# An antibody Fv against a carrier domain-containing protein

The starting design was an antibody Fv set against the carrier domain-containing protein from Candidatus Paceibacterota, covering a site where both ends of the target chain lie near the end of an internal helix. All structures and binding effects described here come from computation, and none was measured in the laboratory.

Target sequence: MTAAAAILAQVSNTIAEITGNDIEEVVAEALFEDDLGMSELELEKVIRTLNKKLGINLQLETVLSEGIEDVGALAQMVAEETELG

Starting design: VH: DVQLQESGPSLVKPSQTLSLTCSVTGDSVSRGAWSWIRKFPGNRLEYMGFVLNDELIFYNPSLKSRISITRDTSKNQYYLDLNSVTTEDTATYYCANGNLSYWGQGTLVTVSA VL: DIVLTQSPATLSVTPGNSVSLSCRASQSVSSSLHWYQQKSHESPRLLIKYASTRVSGIPSRFSGSGSGTDFTLSINSVETEDFGMYFCQQSEELPWTFGGGTKLEIK

Predicted complex (target, then binder):
Amino acid sequence: MTAAAAILAQVSNTIAEITGNDIEEVVAEALFEDDLGMSELELEKVIRTLNKKLGINLQLETVLSEGIEDVGALAQMVAEETELG
Amino acid sequence: DVQLQESGPSLVKPSQTLSLTCSVTGDSVSRGAWSWIRKFPGNRLEYMGFVLNDELIFYNPSLKSRISITRDTSKNQYYLDLNSVTTEDTATYYCANGNLSYWGQGTLVTVSA
Amino acid sequence: DIVLTQSPATLSVTPGNSVSLSCRASQSVSSSLHWYQQKSHESPRLLIKYASTRVSGIPSRFSGSGSGTDFTLSINSVETEDFGMYFCQQSEELPWTFGGGTKLEIK
């Protein structure tokens, strides 16, 4: 099991909680906007919630500038921010 | 700068629980992940596990269910408990941050009757 | 678990000469391979992260290369403070694993 895989469930659950999507739809390949209908405001709220849950300090600006557009890519960035990945 | 310091007994009897404390300064134990590593006689290093939060903890399967890693954010400490120790658990124990870039000085724990 | 095999086990060198230390992984670890130095009675010190990135404060005589399964740590013009143990470590897959080490000693 990779560190990103261990974190993926936390990311997916947080997205489902904030957006109201079924957890089964929040897969690693899912695109925030096109697949999940996420607004930038919802993405910001997801990032803030993950920061609180995991004790990290991701910024929306960094996520956007790195071109992070899907759930799996965010999980990888979160893994790196926790110093696990 | 982040600093880590192990503390605990240097001698533990077989079948007892080995309990160690890592005190962290220069960072919060609530931020990121925190690890335990041990070095056996003969220079073999083993990654034991990490704690990230109460719900995300990893333990090396080689330790089965004998290991517990916990944290106390109010004291800025995290802990290793290894139960049912044998002489094969004799090692130098290190705490470290999540990506193993900062290590404590290490503490030798001898398991002997 | 991913096994990291380091060679040679012991490397004797005269200060001023250059050496290369090998680490081979039992399966690909991509570039998630890191190098540590450990001197007697000290904790490990991270030298190189992600195969080739030297950590701030590490002398430029240390360099790393490789990807996948074969990795090398090079020390150009070994200095007396460089003697000690060197370990590789992979972070591609949990549990993370270490190599058995190479002892660098004075000839």
């Amino acid at each position: 099991m990779t560190a990103a895989a261990a974190i993926l469930a936390q990311v997916s659950n947080t997205i489902a909680e904030i957006t109201g999507n079924d957890i089964e739809e929040v897969v690693a390949e899912a695109l925030f906007e096109d697949d999940l209908g996420m607004s930038e405001l919802e993405l910001e709220k997801v990032i803030r919630t993950l920061n609180k849950k995991l004790g990290i300090n991701l910024q929306l600006e960094t996520v956007l500038s790195e071109g992070i557009e899907d759930v799996g890519a965010l999980a990888q960035m979160v893994a790196e921010e926790t110093e696990l990945g | 700068d982040v600093q880590l310091q192990e503390s605990g007994p240097s001698l533990v009897k077989p079948s007892q629980t080995l309990s160690l404390t890592c005190s962290v300064t220069g960072d919060s134990v609530s931020r990121g992940a925190w690890s335990w590593i041990r070095k056996f006689p003969g220079n073999r290093l083993e990654y034991m596990g990490f704690v990230l939060n109460d719900e995300l903890i990893f333990y090396n399967p080689s330790l089965k269910s004998r290991i517990s890693i916990t944290r106390d954010t109010s004291k800025n400490q995290y802990y290793l408990d290894l139960n049912s120790v044998t002489t094969e658990d004799t090692a130098t124990y290190y705490c470290a941050n999540g990506n193993l870039s900062y290590w404590g000085q290490g503490t030798l724990v001898t398991v002997s009757a | 678990d991913i096994v990291l095999t380091q060679s040679p086990a012991t490397l004797s060198v005269t200060p001023g000469n250059s050496v290369s230390l090998s680490c081979r992984a039992s399966q690909s670890v991509s570039s998630s391979l890191h190098w540590y130095q450990q001197k007697s009675h000290e904790s490990p010190r991270l030298l190189i992260k992600y195969a080739s990135t030297r950590v701030s404060g590490i002398p430029s005589r240390f360099s790393g290369s490789g990807s996948g399964t074969d990795f090398t740590l090079s020390i150009n013009s070994v200095e007396t403070e460089d003697f000690g143990m060197y370990f590789c470590q992979q972070s591609e897959e949990l549990p993370w694993t270490f190599g058995g080490g190479t002892k660098l000693e004075i000839k």

Numbering runs sequentially along each chain rather than following an antibody scheme. HC and LC mark the binder's heavy and light chains, and residues without either label belong to the target.

Much of the interface gathered around the target's C-terminal tail. E83 made a salt bridge with HC R31 and hydrogen bonds with HC N97 and the backbone of HC N99. L84 lay against HC A33, HC F50 and LC W96, while the backbones of T82 and G85 bonded to HC A33 and LC Y50, respectively.

At the helix end, HC G32 paired with the backbone of G55, HC N53 bonded to that of K53, and HC L52 rested on L54 and nearby T82. Toward the N-terminus, HC L56 covered I7, HC E55 bonded to Q10, and HC F58 and LC L94 met M1. Each variant was built on, and compared with, the best design up to that point, called the reference.

## HC L to G at position 56

The first variant changed L to G at position 56 in CDR-H2, and it came out far behind in the prediction. The leucine had packed against I7 on the target's first helix. Glycine has no side chain to cover that nonpolar surface and also loosens the backbone, either of which could have mattered. No reliable pose emerged, and the starting design remained the reference.

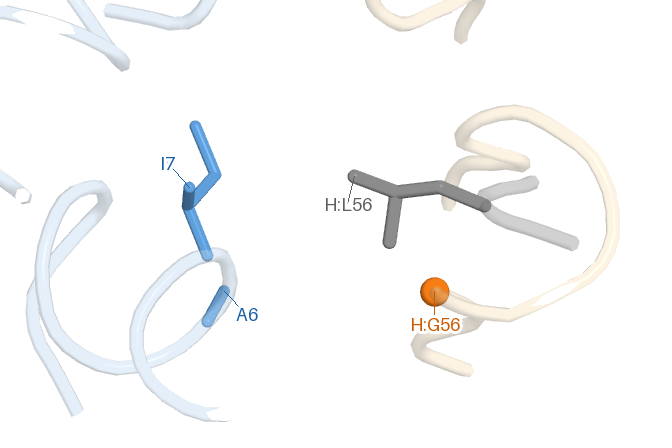
HC L to G at position 56 beside target A6 and I7, with the old side chain gray, the new one orange and target residues blue, as in all the close-ups. Throughout, dashed lines are the polar contacts of just the one model drawn; the text counts only contacts that most of the models share.

## HC S to D at position 30, R to S at 31 and F to P at 50

This variant combined S to D at position 30 and R to S at position 31 in CDR-H1 with F to P at position 50 in CDR-H2. It was predicted to bind much worse and could not be placed on the target with confidence.

HC S30 had only grazed L54 and G55, but HC R31 had paired with E83 and HC F50 had packed on L84. The substitutions removed a positive charge, added a negative one near an acidic tail, and replaced an aromatic ring with a proline that might distort the strand. Their separate costs could not be told apart, and none was kept.

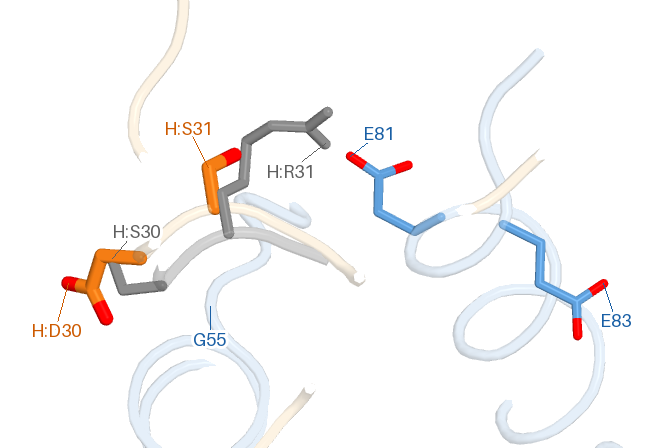
HC R to S at position 31 and S to D at position 30, with target G55, E81 and E83.

## HC F to W at position 50

Changing F to W at position 50 in CDR-H2 was predicted to be advantageous. Phenylalanine had packed on L84 alone, whereas tryptophan also reached A6. The larger ring probably suited a nonpolar surface spanning the tail and the first helix.

Elsewhere, HC G32 gained a backbone hydrogen bond with L54, HC N53 bonded to Q10, and LC L94 settled against T2. This variant became the reference.

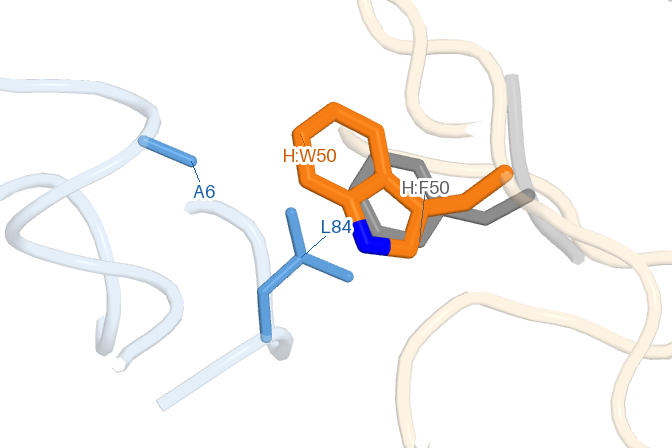
HC F to W at position 50, with target A6 and L84.

## HC G to K at position 32, HC N to F at 97 and LC L to M at 94

Next came G to K at position 32 in CDR-H1, N to F at position 97 in CDR-H3, and L to M at position 94 in CDR-L3. Together they were predicted to be severely damaging.

In the reference, HC G32 bonded to the L54 backbone, HC N97 bonded to E83, and LC L94 paired with the M1 backbone while packing on T2. Phenylalanine cannot replace an amide's hydrogen bond to a carboxylate, which was one possible cost. Without a dependable pose, however, no single substitution could be blamed, and the set was dropped.

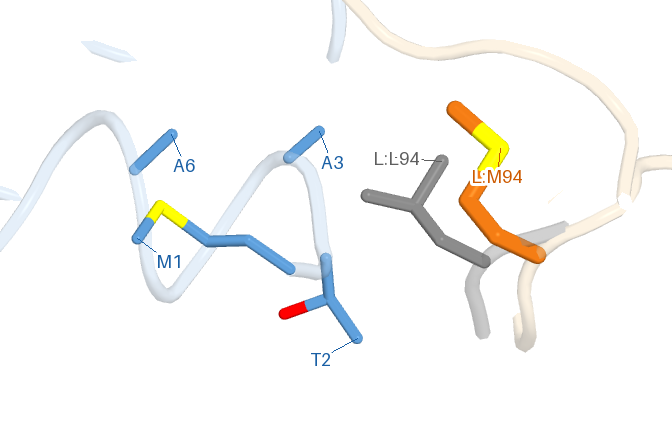
LC L to M at position 94, with target M1, T2, A3 and A6.

## LC S to K at position 32

In CDR-L1, S to K at position 32 was predicted to be tolerated, leaving the design about level with the reference. Serine had made no consistent contact, while the longer lysine hydrogen-bonded to the backbone of G85. A bond at an exposed chain end competes with water, which may explain why it brought no clear benefit. The reference stayed as it was.

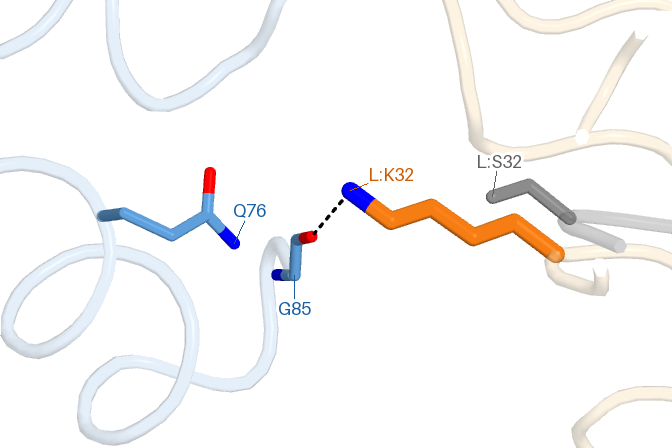
LC S to K at position 32, with target Q76 and G85.

## HC N to Y at position 53

With N to Y at position 53 in CDR-H2, the design fell far behind in the prediction. Asparagine had hydrogen-bonded to both Q10 and the K53 backbone. Tyrosine made neither bond and instead lay against K53 and L54, while HC W50 picked up A3.

Backbone carbonyls at a helix end lack their usual partners within the helix, and a compact amide serves them well. The added packing apparently could not replace that polar fit, and asparagine was retained.

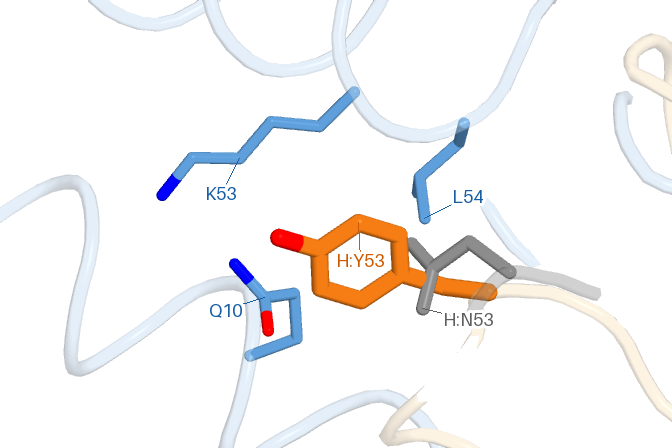
HC N to Y at position 53, with target Q10, K53 and L54.

## HC G to H at position 98

The substitution of G to H at position 98 in CDR-H3 was predicted to bind far worse. Glycine had made only glancing contact with E83 and L84, so lost contacts explained little, and the variant gave no trustworthy pose. A ring may have crowded the tail, or this short loop may need a backbone shape that favors glycine. The substitution was discarded.

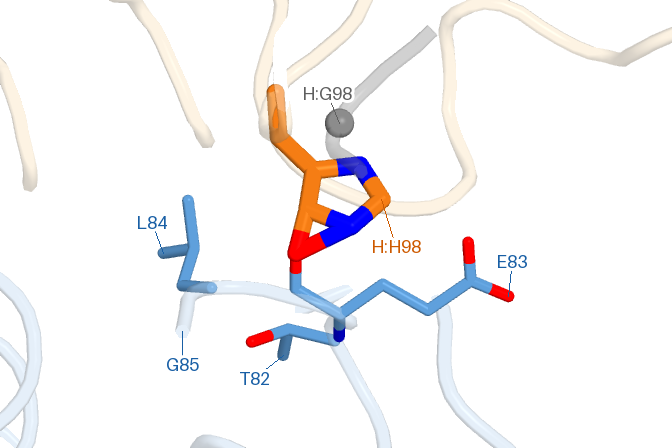
HC G to H at position 98, with target T82, E83, L84 and G85.

## HC E to K at position 55, HC N to R at 99 and LC Y to F at 50

A variant carrying E to K at position 55 in CDR-H2, N to R at position 99 in CDR-H3, and Y to F at position 50 in CDR-L2 came out behind in the prediction.

HC E55 had only brushed Q10 in the reference, and lysine found no stable partner. HC R99 still packed on E83 and reached the E80 backbone, but lacked the backbone pairing that asparagine had made with E83. LC F50, having no hydroxyl, lost the bond to G85. The bonds from HC G32 to L54 and HC N53 to Q10 also disappeared. The added positive charge seemingly did not offset these losses, and the set was not kept.

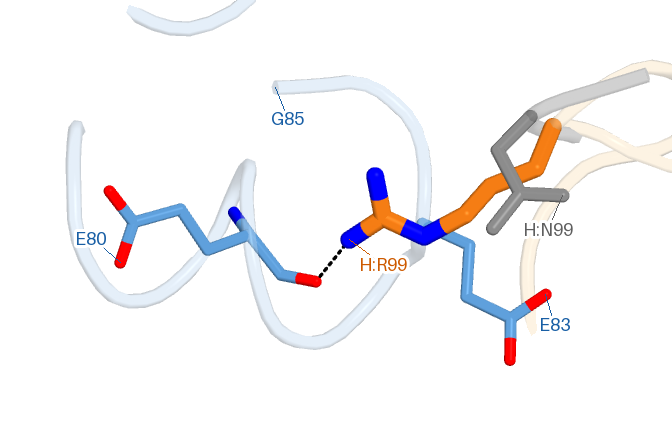
HC N to R at position 99, with target E80, E83 and G85.

## HC S to Y at position 30, HC L to V at 52 and LC S to K at 32

Combining S to Y at position 30 in CDR-H1, L to V at position 52 in CDR-H2, and S to K at position 32 in CDR-L1 gave a design predicted to bind better.

Where serine had barely reached the helix end, HC Y30 bonded to the K52 backbone and packed on G55, as HC R31 now did too. Glycine leaves the backbone exposed, offering a good surface for a flat ring. HC V52 kept leucine's contact with L54 but gave up I7 and T82, LC K32 only skimmed G85, and HC N53 lost its bond to Q10.

The tyrosine was a plausible source of the gain, but it was never tested alone. All three substitutions passed into the new reference.

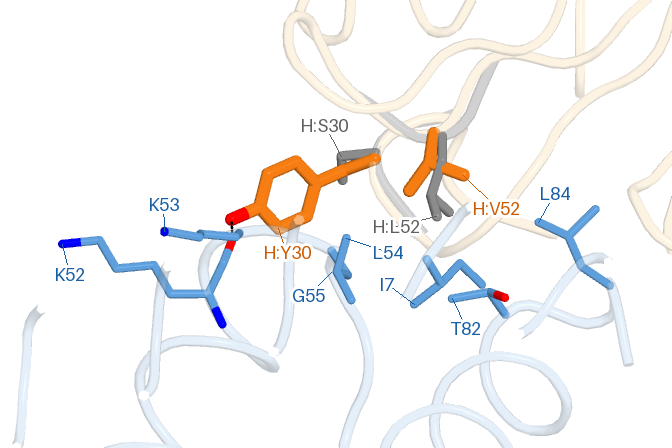
HC L to V at position 52 and S to Y at position 30, with target I7, K52, K53, L54, G55, T82 and L84.

## HC W to F at position 50, HC V to Y at 52 and LC E to Y at 92

Here W to F at position 50 and V to Y at position 52, both in CDR-H2, accompanied E to Y at position 92 in CDR-L3. The combination was predicted to be damaging.

HC F50 held L84 but lost A6. HC Y52 extended valine's packing from L54 to T82 and L84 and bonded to the L54 backbone, while LC position 92 remained marginal to T2. The pose shifted: HC A33 and HC G98 gained backbone bonds to E83, but HC Y30 lost K52 and G55, and HC R31 lost G55. The bulk at HC position 52 may have displaced CDR-H1, although giving up the tryptophan could itself account for the decline. The reference was unchanged.

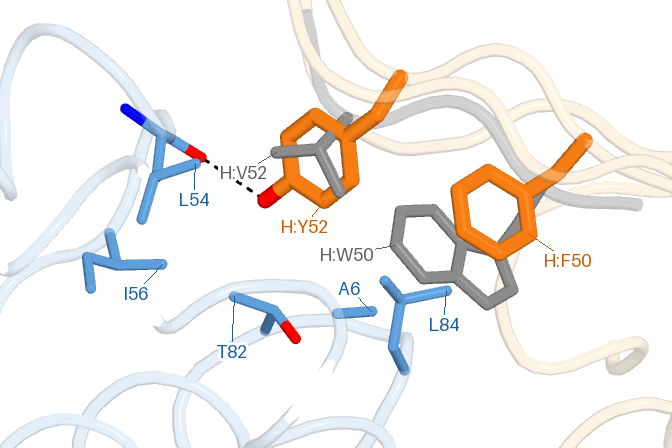
HC V to Y at position 52 and W to F at position 50, with target A6, L54, I56, T82 and L84.

## HC G to K at position 32

Made on its own, G to K at position 32 in CDR-H1 came out ahead in the prediction. Glycine had offered a backbone bond to L54. Lysine kept it, added another to G55, packed along T82 and E83, and formed a salt bridge with E83, so one residue linked the helix end to the tail.

HC R31 and HC N97 gave up their bonds to E83, and HC A33 its bond to T82, while HC N53 regained Q10 and LC K32 bonded to G85. This variant became the reference. The earlier setback involving this lysine thus probably arose from its companion substitutions or the different background.

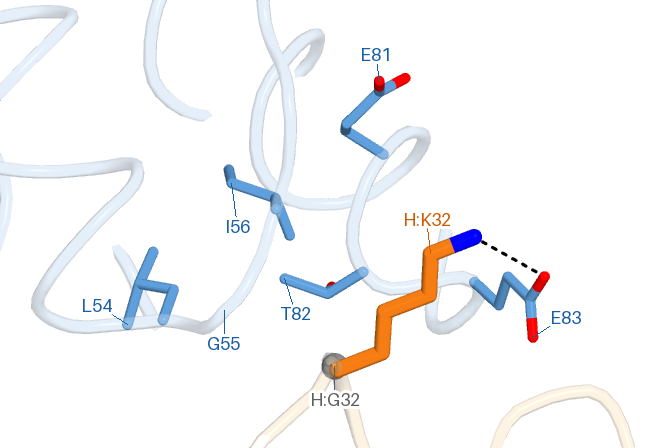
HC G to K at position 32, with target L54, G55, I56, E81, T82 and E83.

## HC R to I at position 31

The variant with R to I at position 31 in CDR-H1 was predicted to bind worse. Arginine by then had only slight contact with L54 and G55, and isoleucine actually packed on G55, so the contacts did not explain the result. Longer-range attraction to the acidic target may have been lost. Arginine stayed.

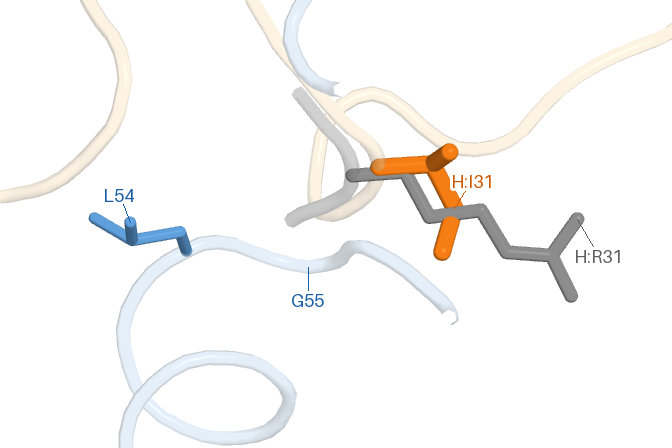
HC R to I at position 31, with target L54 and G55.

## LC E to L at position 93

Changing E to L at position 93 in CDR-L3 made no appreciable difference in the prediction. Glutamate had scarcely met M1, whereas leucine packed on M1 and T2. Covering a probably mobile chain end seemed to be worth little, and the substitution was not carried forward.

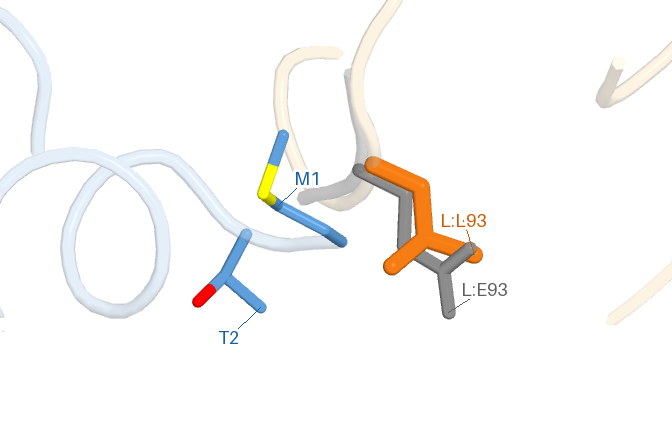
LC E to L at position 93, with target M1 and T2.

## HC K to H at position 32

In CDR-H1, K to H at position 32 came out behind in the prediction. Histidine preserved the packing on T82 and E83 and the G55 backbone bond, but lost the L54 bond and the salt bridge. HC N53 also let go of Q10.

Bonds from HC A33 to T82, and from HC N97 and HC G98 to E83, did not compensate. Histidine is shorter and mostly uncharged at neutral pH, suggesting that lysine's reach and charge mattered. Lysine was kept.

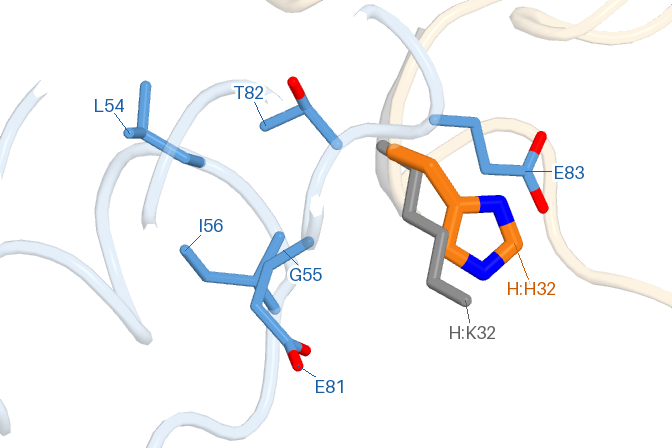
HC K to H at position 32, with target L54, G55, I56, E81, T82 and E83.

## HC N to S at position 53, HC N to L at 97 and LC L to P at 94

This variant joined N to S at position 53 in CDR-H2, N to L at position 97 in CDR-H3, and L to P at position 94 in CDR-L3. It was predicted to be highly damaging, and no convincing pose was found.

Serine may have been too short for the bonds HC N53 made to Q10 and K53. Leucine put a nonpolar group where HC N97 had lightly touched E83. Proline lacks a backbone NH and could have disrupted LC L94's pairing with M1 and packing on T2. Any of these might have contributed, and none was adopted.

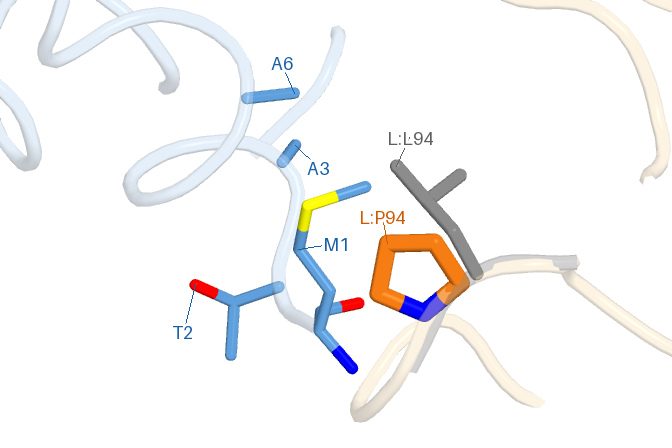
LC L to P at position 94, overlaid on the reference pose, with target M1, T2, A3 and A6.

## HC V to A at position 52, LC E to I at 92 and LC L to I at 94

With V to A at position 52 in CDR-H2, plus E to I at position 92 and L to I at position 94 in CDR-L3, the design was predicted to bind worse.

Alanine hardly reached L54, on which valine had packed, and HC K32 lost its backbone bond with G55. LC position 92 still only grazed T2. LC I94 kept the M1 backbone bond and widened its packing from T2 to M1 and A3, while HC L56 added Q10. A weaker hold on the helix end may have outweighed those gains, though no substitution was isolated. The reference stood.

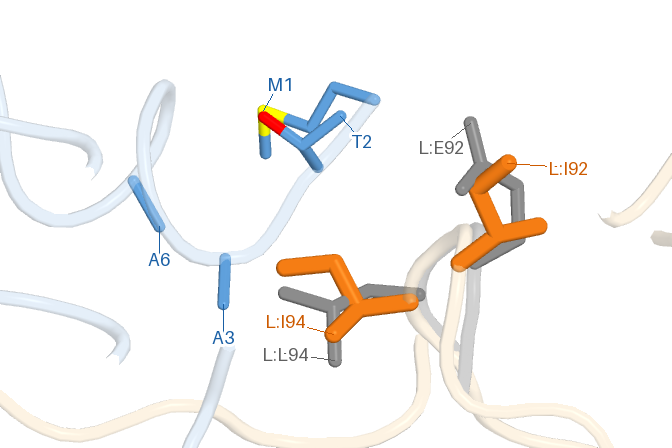
LC L to I at position 94 and E to I at position 92, with target M1, T2, A3 and A6.

## The final design

The best design overall was the one reached by adding HC G to K at position 32 on its own. It also carried HC Y30, HC W50, HC V52 and LC K32, had a confidently modelled interface, and was predicted to bind far better than the start.

Final design: VH: DVQLQESGPSLVKPSQTLSLTCSVTGDSVYRKAWSWIRKFPGNRLEYMGWVVNDELIFYNPSLKSRISITRDTSKNQYYLDLNSVTTEDTATYYCANGNLSYWGQGTLVTVSA VL: DIVLTQSPATLSVTPGNSVSLSCRASQSVSSKLHWYQQKSHESPRLLIKYASTRVSGIPSRFSGSGSGTDFTLSINSVETEDFGMYFCQQSEELPWTFGGGTKLEIK

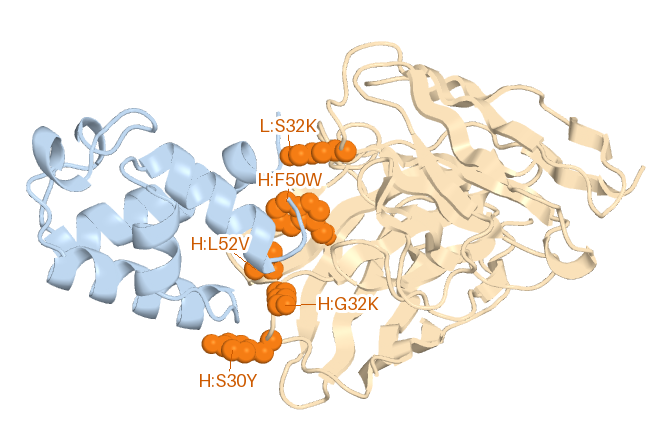
The whole final complex, with the target pale blue, the binder pale orange and side chains that differ from the start shown as orange spheres.

## What this target wants from a binder

The predictions favored a binder that held the K52–G55 helix end, the C-terminal tail and the first helix together. The clearest preferences were for lysine at HC 32, pairing with E83 while its backbone bound L54 and G55, and tryptophan at HC 50, spanning A6 and L84. Asparagine at HC 53 suited the K53 backbone, and leucine at HC 56 covered I7. Tyrosine at HC 30 and valine at HC 52 were favored only as part of a group. HC A33 and LC W96 completed the packing around L84, while HC N99 and LC L94 supplied backbone bonds to E83 and M1.

The predictions argued against a ring at HC 53 or HC 98, glycine at HC 56, and replacing the positive side chains at HC 31 and HC 32. Nonpolar residues at HC 97, prolines at HC 50 or LC 94, and alanine or tyrosine at HC 52 appeared only in losing combinations, so they warrant a more tentative caution. Extra contacts with the very ends of the target chain brought little predicted benefit by themselves.